# Design review: a nanobody against a YodL-like protein

The target is a YodL-like protein from Bacillales, possibly one domain of it, and the binder is a 120-residue nanobody. Nothing here has been tested at the bench: all structures and effects on binding are model predictions.

Target sequence: MLKELTLPMLKQKDYDVTIFQTPEFRQKKGYKQVYRLPIKGASHEECLDHAFRSFNVPDRMPADFSGRFLSTGDIVFIDEGRRGQFYYQLKPGGWAQVNRVHIR

Starting design: EVQLVESGGRLVRTGGSLRLSCAASGLTFSFVEMSWFRQAPGKEREVVADIEPGGGSTWHADFVKGRFTISRDNAKNTVYLQMNSLKPEDTAVYYCARKDPWSPSGLQHWGQGTQVTVSS

A model of the two together, with the target as the first chain:
């Protein structure tokens, strides 16, 4: 008997996601918007997982994406409109929420 | 499944050199950011160096700049850490790591580590 736990609070929605990258890997400044897409998820954590997979698995990468594979130092922006704007930077140990000034 | 196997750790004298290797198994090695971490006794793991997917650009922590160099050979599915001018402070277990696109957010897949000991 195969069991999958399905929880009511795992409702999916489309997050408005923008990817920011610097010109060089792990550069500290000079972030530019390199792609924007909707990503389905039940939370920011799941949204970030899906974003990482979509930009680190060649078969899932959007055909018109021309940036580098999503890597340490890159920033994923999730725009929830009136509910807020959230910036997540990929660190060696995982995602960390950062302030908007990191992308200037 | 992905496996990472570090090798090359040994006892060396202060000022000496050593090259660590990390053999990776898996079909997507060239598409994956790779890193070296180290952990000294009683301390938390710390990142030493990163190399971007495909091997173009690298990054090194300030405490090893000019002494350590990360590189990769995608044909051999191997990442290297060349360590020069070794100091006793470099004594640690060294781990290679990759970010796994199929694991929960931010988790790294780790090898078992290789011991580096630097004596005076």
């Amino acid at each position: 008997m195969l069991k999958e736990l399905t929880l009511p609070m795992l409702k999916q929605k489309d997050y408005d996601v923008t990817i920011f990258q610097t010109p060089e890997f792990r550069q500290k400044k000079g972030y530019k918007q390199v792609y924007r897409l909707p990503i389905k998820g039940a939370s920011h954590e799941e949204c970030l997982d899906h974003a990482f997979r979509s930009f680190n698995v060649p078969d899932r990468m959007p055909a018109d994406f021309s940036g580098r594979f999503l890597s340490t130092g890159d920033i994923v922006f999730i725009d929830e409109g009136r509910r807020g704007q959230f910036y997540y930077q990929l660190k060696p140990g995982g995602w960390a929420q950062v302030n908007r000034v990191h992308i200037r | 499944e992905v496996q990472l196997v570090e090798s090359g750790g040994r006892l060396v004298r202060t000022g000496g050199s050593l090259r660590l290797s990390c053999a990776a198994s898996g079909l997507t090695f060239s598409f994956v950011e790779m890193s070296w971490f180290r952990q000294a006794p009683g301390k938390e793991r710390e990142v030493v160096a990163d190399i971007e997917p495909g091997g173009g650009s690298t990054w090194h922590a300030d405490f090893v700049k000019g002494r350590f160099t990360i590189s990769r050979d995608n044909a051999k599915n191997t990442v290297y850490l060349q360590m020069n001018s070794l100091k006793p402070e470099d004594t640690a277990v060294y781990y290679c790591a990759r970010k796994d696109p199929w694991s929960p957010s931010g988790l790294q897949h780790w090898g078992q580590g290789t011991q580096v000991t630097v004596s005076s």

Residues are numbered sequentially along each chain, with no antibody numbering scheme.

## How the starting design sits

The binder's CDR3 lies against a helical part of the target and a neighbouring loop. Binder P101 and W102 cover target F52, R53, V57 and R60 between them, while binder S105 hydrogen-bonds to target D49 and W95. Binder K99 and Q108 bond to the loop's backbone around target P92, which also rests against framework residues F37 and V47.

CDR2 gathers around target F25, and binder D50 forms a salt bridge with target R26. From CDR1, F31 touches target P58 and F69, and E33 hydrogen-bonds to target T72. Each step modifies the current lead, the best design up to that point, and is judged against it.

## CDR3 and the surface around target F52

Step 1 is P101R. The binder's proline sits against target F52 and V57, and its backbone hydrogen-bonds to target R53. Predicted binding is greatly weakened relative to the starting design, which remains the lead. The variant has no reliable pose, so its contacts are unknown. A long, charged side chain may fit poorly where a compact ring meets a hydrophobic patch.

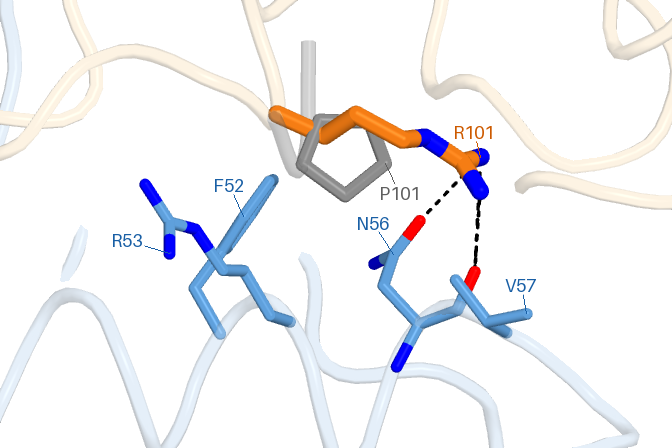
P101R beside target F52, R53, N56 and V57, with the old side chain in gray, the new one in orange and target residues in blue. Only one of the repeated predictions is pictured each time, with dashes for its possible hydrogen bonds; the text follows the consensus of the predictions, so the two can differ.

Step 2 combines S105N and L107E. Binder S105 hydrogen-bonds to target D49 and W95, while L107 has no consistent contact. The model suggests that the pair leaves affinity higher than before, and both substitutions enter the lead. N105 keeps the backbone bond to target D49 and makes a backbone-to-backbone bond with target W95; E107 has no lasting partner. Binder F29 replaces F31 against target P58, and binder W102 loses target R60. The backbone pairing may help, though neither substitution is tested alone.

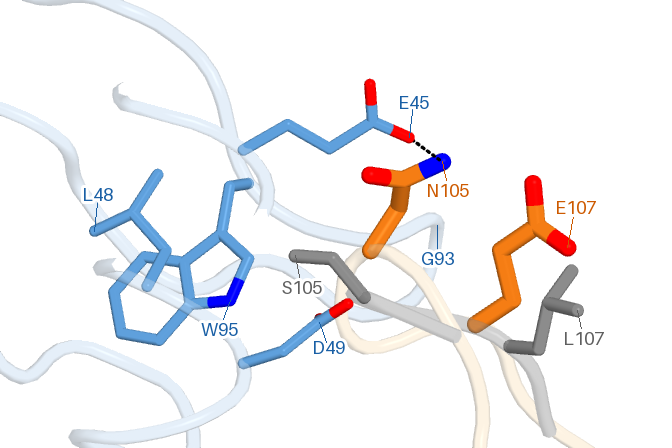
S105N and L107E with target E45, L48, D49, G93 and W95.

Step 3 is P101E. In the current lead, the proline touches target N56 and V57 and keeps its backbone bond to target R53. Under this substitution, computed affinity falls sharply, and the lead stands. The model cannot place the variant with confidence. Since both charges fare badly here, shape or loop rigidity probably matters more than the sign of the charge.

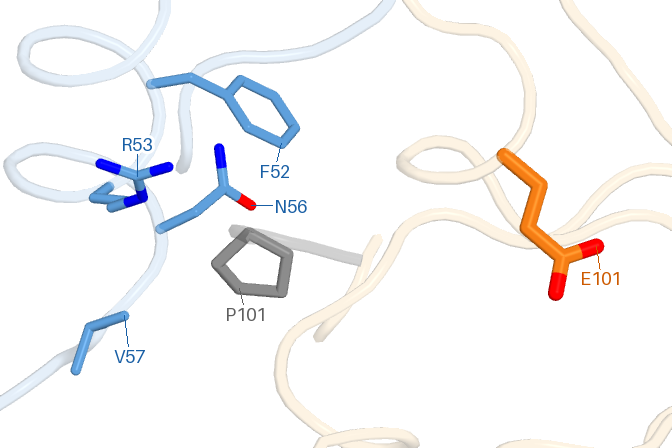
P101E laid onto the earlier design's pose, with target F52, R53, N56 and V57.

Step 4, K99Y, replaces a lysine that lies along target F52 and L90 and hydrogen-bonds to the backbone of target K91 and P92. The variant's affinity is estimated to be far below that of the current lead, and it is dropped. No dependable pose emerges. Lysine offers a slim hydrocarbon stem ending in an amine that can serve neighbouring carbonyls, a combination tyrosine probably cannot reproduce.

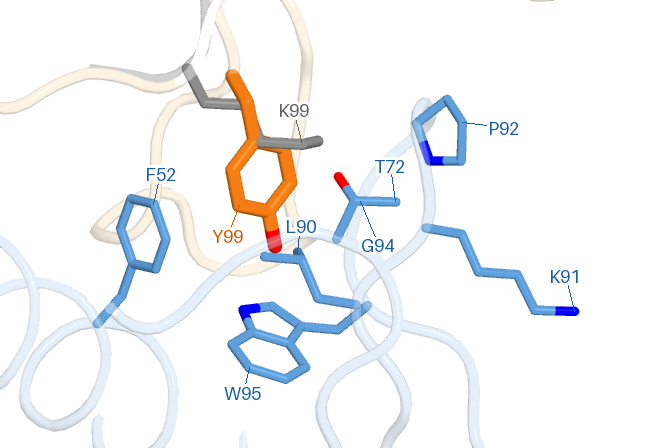
K99Y laid onto the earlier design's pose, with target F52, T72, L90, K91, P92, G94 and W95.

Step 5 makes P101W, at the proline beside target R53, N56 and V57. According to the prediction, the binder becomes much worse at holding the target, so proline stays. The binding geometry is unresolved. A large hydrophobic group appears no better than a charged one, consistent with a need for proline's small size or constrained backbone.

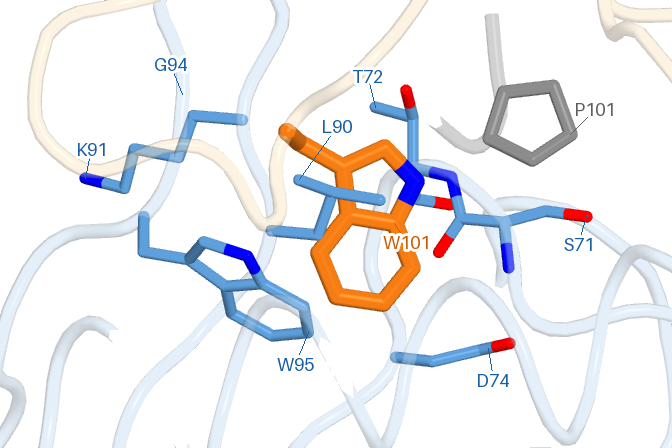
P101W laid onto the earlier design's pose, with target S71, T72, D74, L90, K91, G94 and W95.

Step 6 pairs K99F with N105S. Binder K99 bonds to the backbone of target K91 and P92, and binder N105 to target D49 and W95. The result is a large predicted regression from the current lead, and neither change is kept. There is no trustworthy pose. Serine at 105 is compatible with the starting complex, so suspicion falls mainly on phenylalanine, whose side chain cannot donate hydrogen bonds.

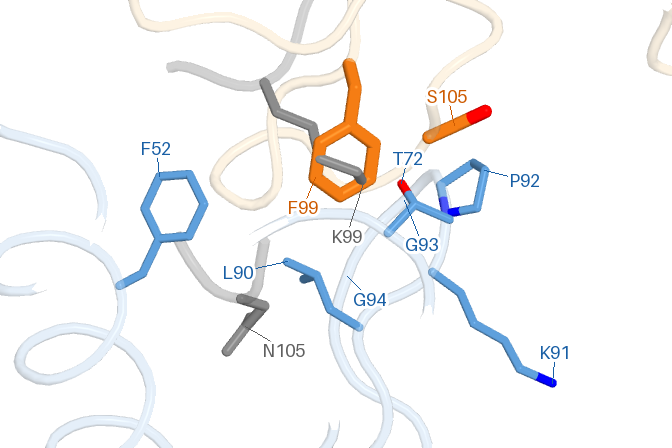
K99F and N105S with target F52, T72, L90, K91, P92, G93 and G94.

## CDR1 beside target N56 and P58

Step 7 is F29Y, at a binder phenylalanine resting against target N56 and P58. Modelled binding improves on the current lead, and Y29 is carried forward. The ring stays on target P58, and the residue now hydrogen-bonds to the backbone of target N56, although binder P101 loses its bond to target R53. The added hydroxyl plausibly supplies a polar contact while preserving the aromatic packing.

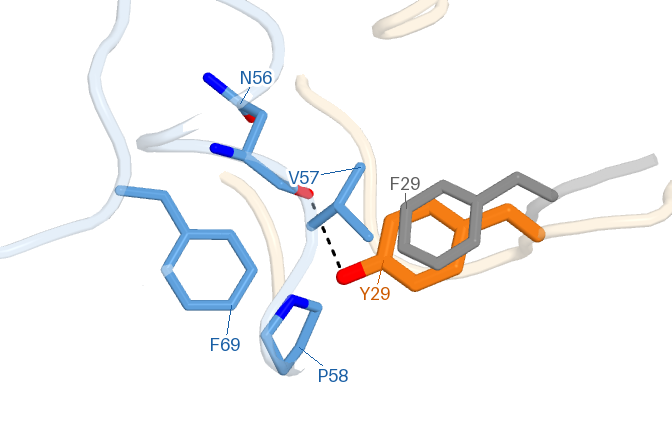
F29Y with target N56, V57, P58 and F69.

## CDR3 and the neighbouring CDR2 face

Step 8 combines K99F and W102S. The lysine spans target F52, L90, K91 and P92, and the tryptophan covers target R53 and V57. The model suggests that affinity ends up far lower than before, and the lead is retained. The variant cannot be positioned reliably. Losing the amine, the broad indole surface or both could account for this.

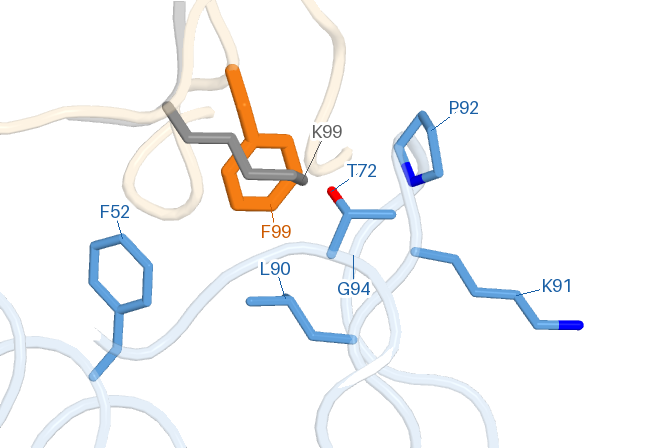
K99F with target F52, T72, L90, K91, P92 and G94.

Step 9 introduces P101Y and G106Y. Binder P101 contacts target N56 and V57, while G106 only grazes target D49, L90, G94 and W95. With the two tyrosines, expected affinity drops steeply, and both are discarded. No convincing complex is found. The rings may crowd the interface or reshape CDR3, since proline and glycine each have unusual backbone preferences.

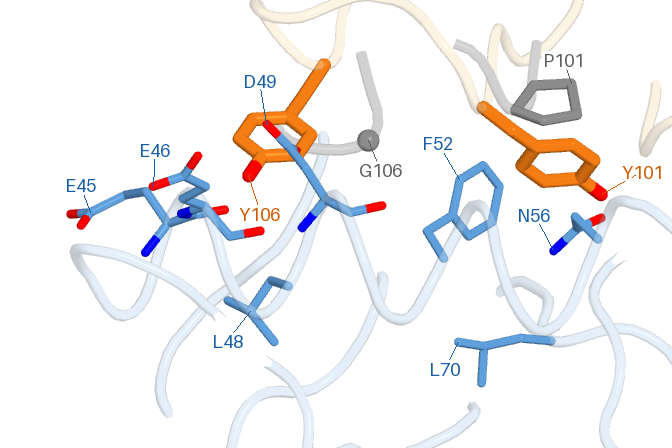
P101Y and G106Y laid onto the earlier design's pose, with target E45, E46, L48, D49, F52, N56 and L70.

Step 10 makes D50W and K99H. Binder D50 touches target F25 and pairs with target R26; K99 bonds to the target's K91 and P92 backbone. Estimated affinity is much lower than that of the current lead, which stays. The pose is uncertain. Tryptophan cannot form the salt bridge, and histidine probably lacks lysine's reach, so either could be responsible.

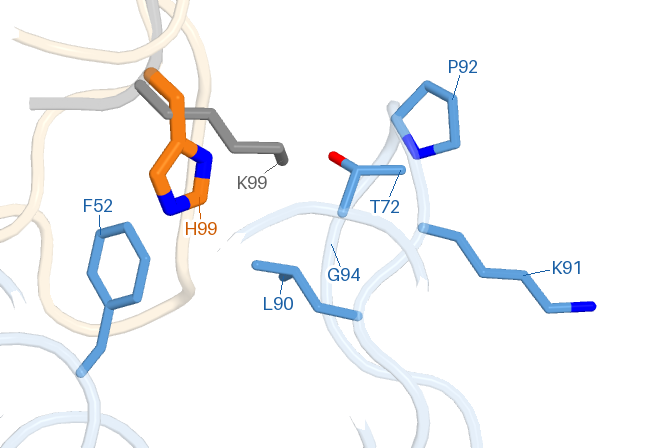
K99H laid onto the earlier design's pose, with target F52, T72, L90, K91, P92 and G94.

Step 11 joins W59I with Q108W. Binder W59 lies against target F25 and R26, while Q108 touches target P92 and bonds to its backbone. The prediction has this variant holding the target far less well, and it is set aside. It yields no reliable contacts. Isoleucine may cover too little of one patch while tryptophan disturbs the other.

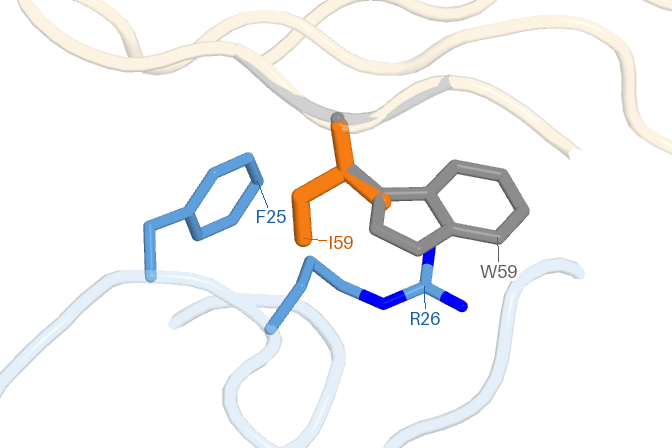
W59I laid onto the earlier design's pose, with target F25 and R26.

## Contacts at target F69 and P92

Step 12 combines Y29F and P53Y. Binder Y29 engages target N56 and P58, and binder P53 meets target F69. This is a large computed step down from the current lead, so neither is adopted. F29 has no stable contact, while Y53 still meets target F69. Binder N105 loses its backbone pairing with target W95, although binder F31 regains target P58 and binder P101 regains target F52 and R53. Undoing step 7 probably costs something, and the larger ring at 53 may shift how the binder sits.

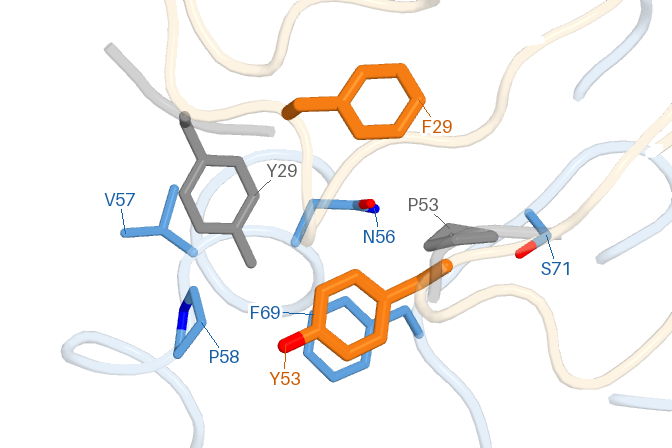
P53Y and Y29F with target N56, V57, P58, F69 and S71.

Step 13 makes Q108W alone, at the glutamine that touches and bonds to target P92. Predicted binding is weakened relative to the current lead, and glutamine stays. W108 keeps both contacts, and binder P101 regains target F52 and R53. However, binder K99 loses its bond to target P92, N105 its pairing with target W95, and W59 its contact with target F25. The bulk seems to be accommodated at the expense of other contacts. The greater loss in step 11 suggests that W59I adds damage there.

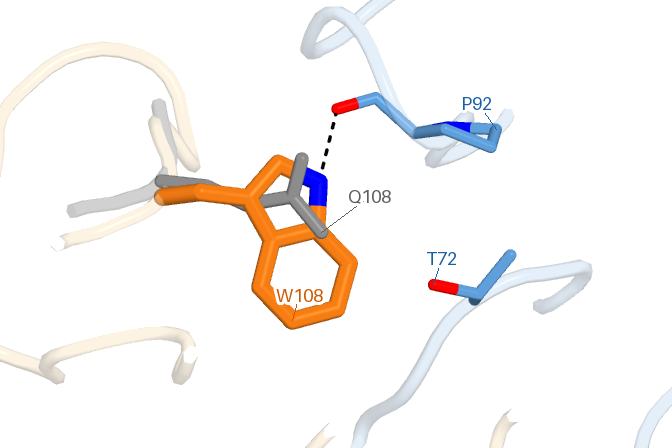
Q108W with target T72 and P92.

## CDR2 at target F25 and CDR3 along the helix

Step 14 pairs E52W with W102E. Binder E52 touches target F25, and W102 covers target R53 and V57. The model puts affinity far lower than before, and the lead is unchanged. W52 contacts target R68 instead, and E102 scarcely reaches target R53. Binder D50 adds packing against target R26, while Y29 loses its bond to target N56. Lost coverage at either substituted site is a likely cause.

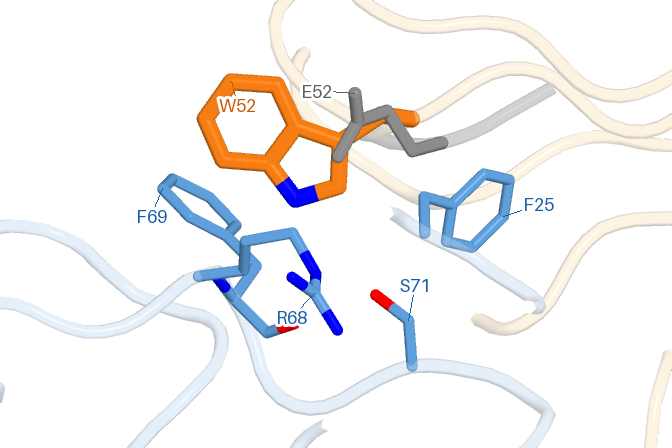
E52W with target F25, R68, F69 and S71.

Step 15 makes K99W and W102D, replacing the lysine at target K91 and P92 and the tryptophan over target R53 and V57. Under this pair, predicted affinity goes down heavily, and neither is retained. The model settles on no clear pose. Every aromatic replacement of K99 fares this way, and a short aspartate is unlikely to replace the indole's packing.

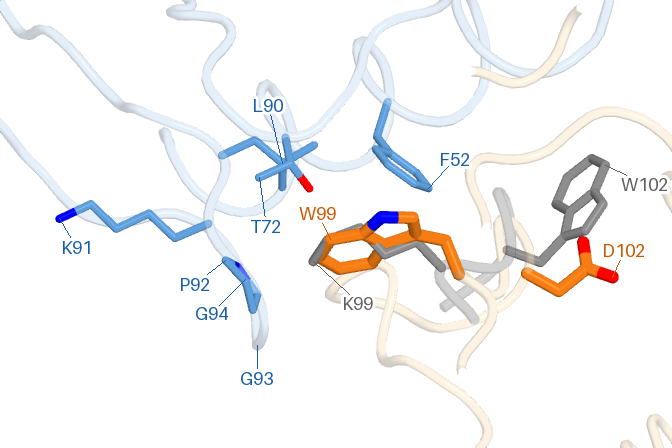
K99W and W102D with target F52, T72, L90, K91, P92, G93 and G94.

Step 16 combines E52A and G106A. Binder E52 rests on target F25, and G106 lightly brushes target D49, L90, G94 and W95. Affinity is estimated to be higher than that of the current lead, and this variant takes its place. A52 still touches target F25, and A106 now packs against target F52. Binder E33 gains target S71, while P101 trades target N56 for F52 and the bond to R53. Binder Y29 loses its hydrogen bond, and W59 leaves target F25. A methyl at 106 may fill a small gap, and trimming residue 52 may remove an awkward charge, but the effects cannot be separated.

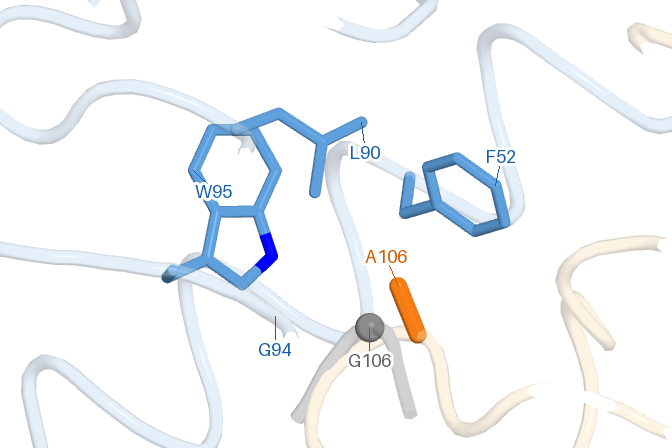
G106A with target F52, L90, G94 and W95.

Step 17 is S57K, at a binder serine touching target F25. According to the prediction, the binder holds the target about as well as before, so the lead keeps serine. K57 touches target E24 as well as F25, without a salt bridge. The extra contact brings no evident benefit.

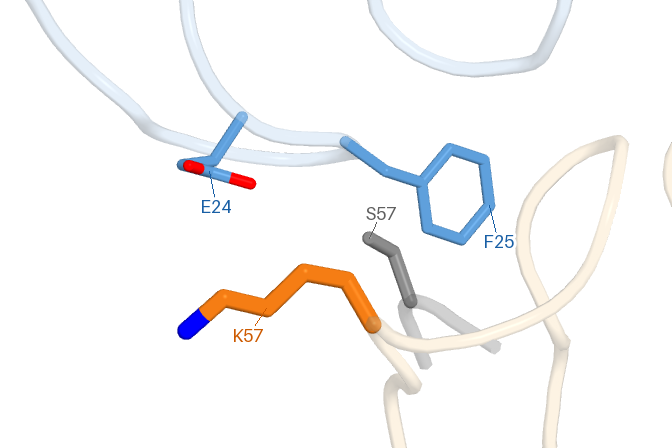
S57K with target E24 and F25.

## The whole interface

The best design is the lead from step 16, carrying F29Y, E52A, S105N, G106A and L107E. Its predicted binding is far better than the starting design's, and its interface is modelled with confidence.

Final design: EVQLVESGGRLVRTGGSLRLSCAASGLTYSFVEMSWFRQAPGKEREVVADIAPGGGSTWHADFVKGRFTISRDNAKNTVYLQMNSLKPEDTAVYYCARKDPWSPNAEQHWGQGTQVTVSS

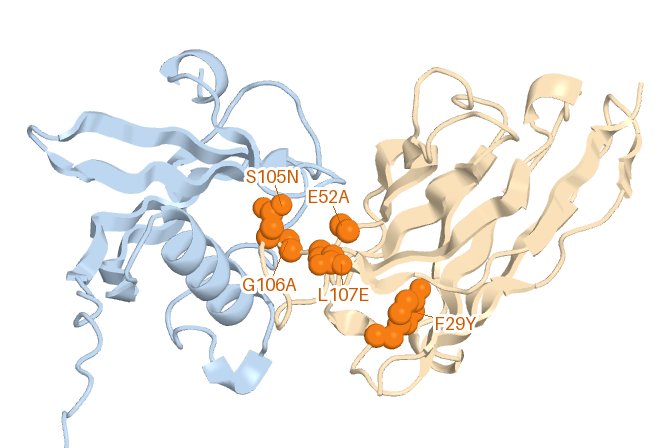
The final complex, with the target in pale blue, the binder in pale orange and side chains that differ from the start as orange spheres.

The predictions favor a CDR3 with lysine at 99, reaching past target F52 and L90 to the backbone of target K91 and P92, and proline at 101 against target F52 and V57. They also support tryptophan at 102 over target R53, V57 and R60, although it is only ever replaced alongside another residue. Glutamine suits 108 better than tryptophan. Binder N105, bonded to target D49 and W95, and a small A106 against target F52 are each favored as part of a pair.

Around target F25, R26 and F69, the preferred binder keeps an acidic D50, compact A52 and P53, and an aromatic W59, while position 57 tolerates lysine. Tyrosine is favored over phenylalanine at binder 29, though its hydrogen bond is absent from the final model. Binder F31, E33, F37 and V47 make contacts but remain untested.

The predictions argue against replacing binder K99 or P101, shrinking W102, or putting large rings where the interface has smaller side chains. Every predicted gain involves a modest change at a contact position and leaves those CDR3 anchors in place.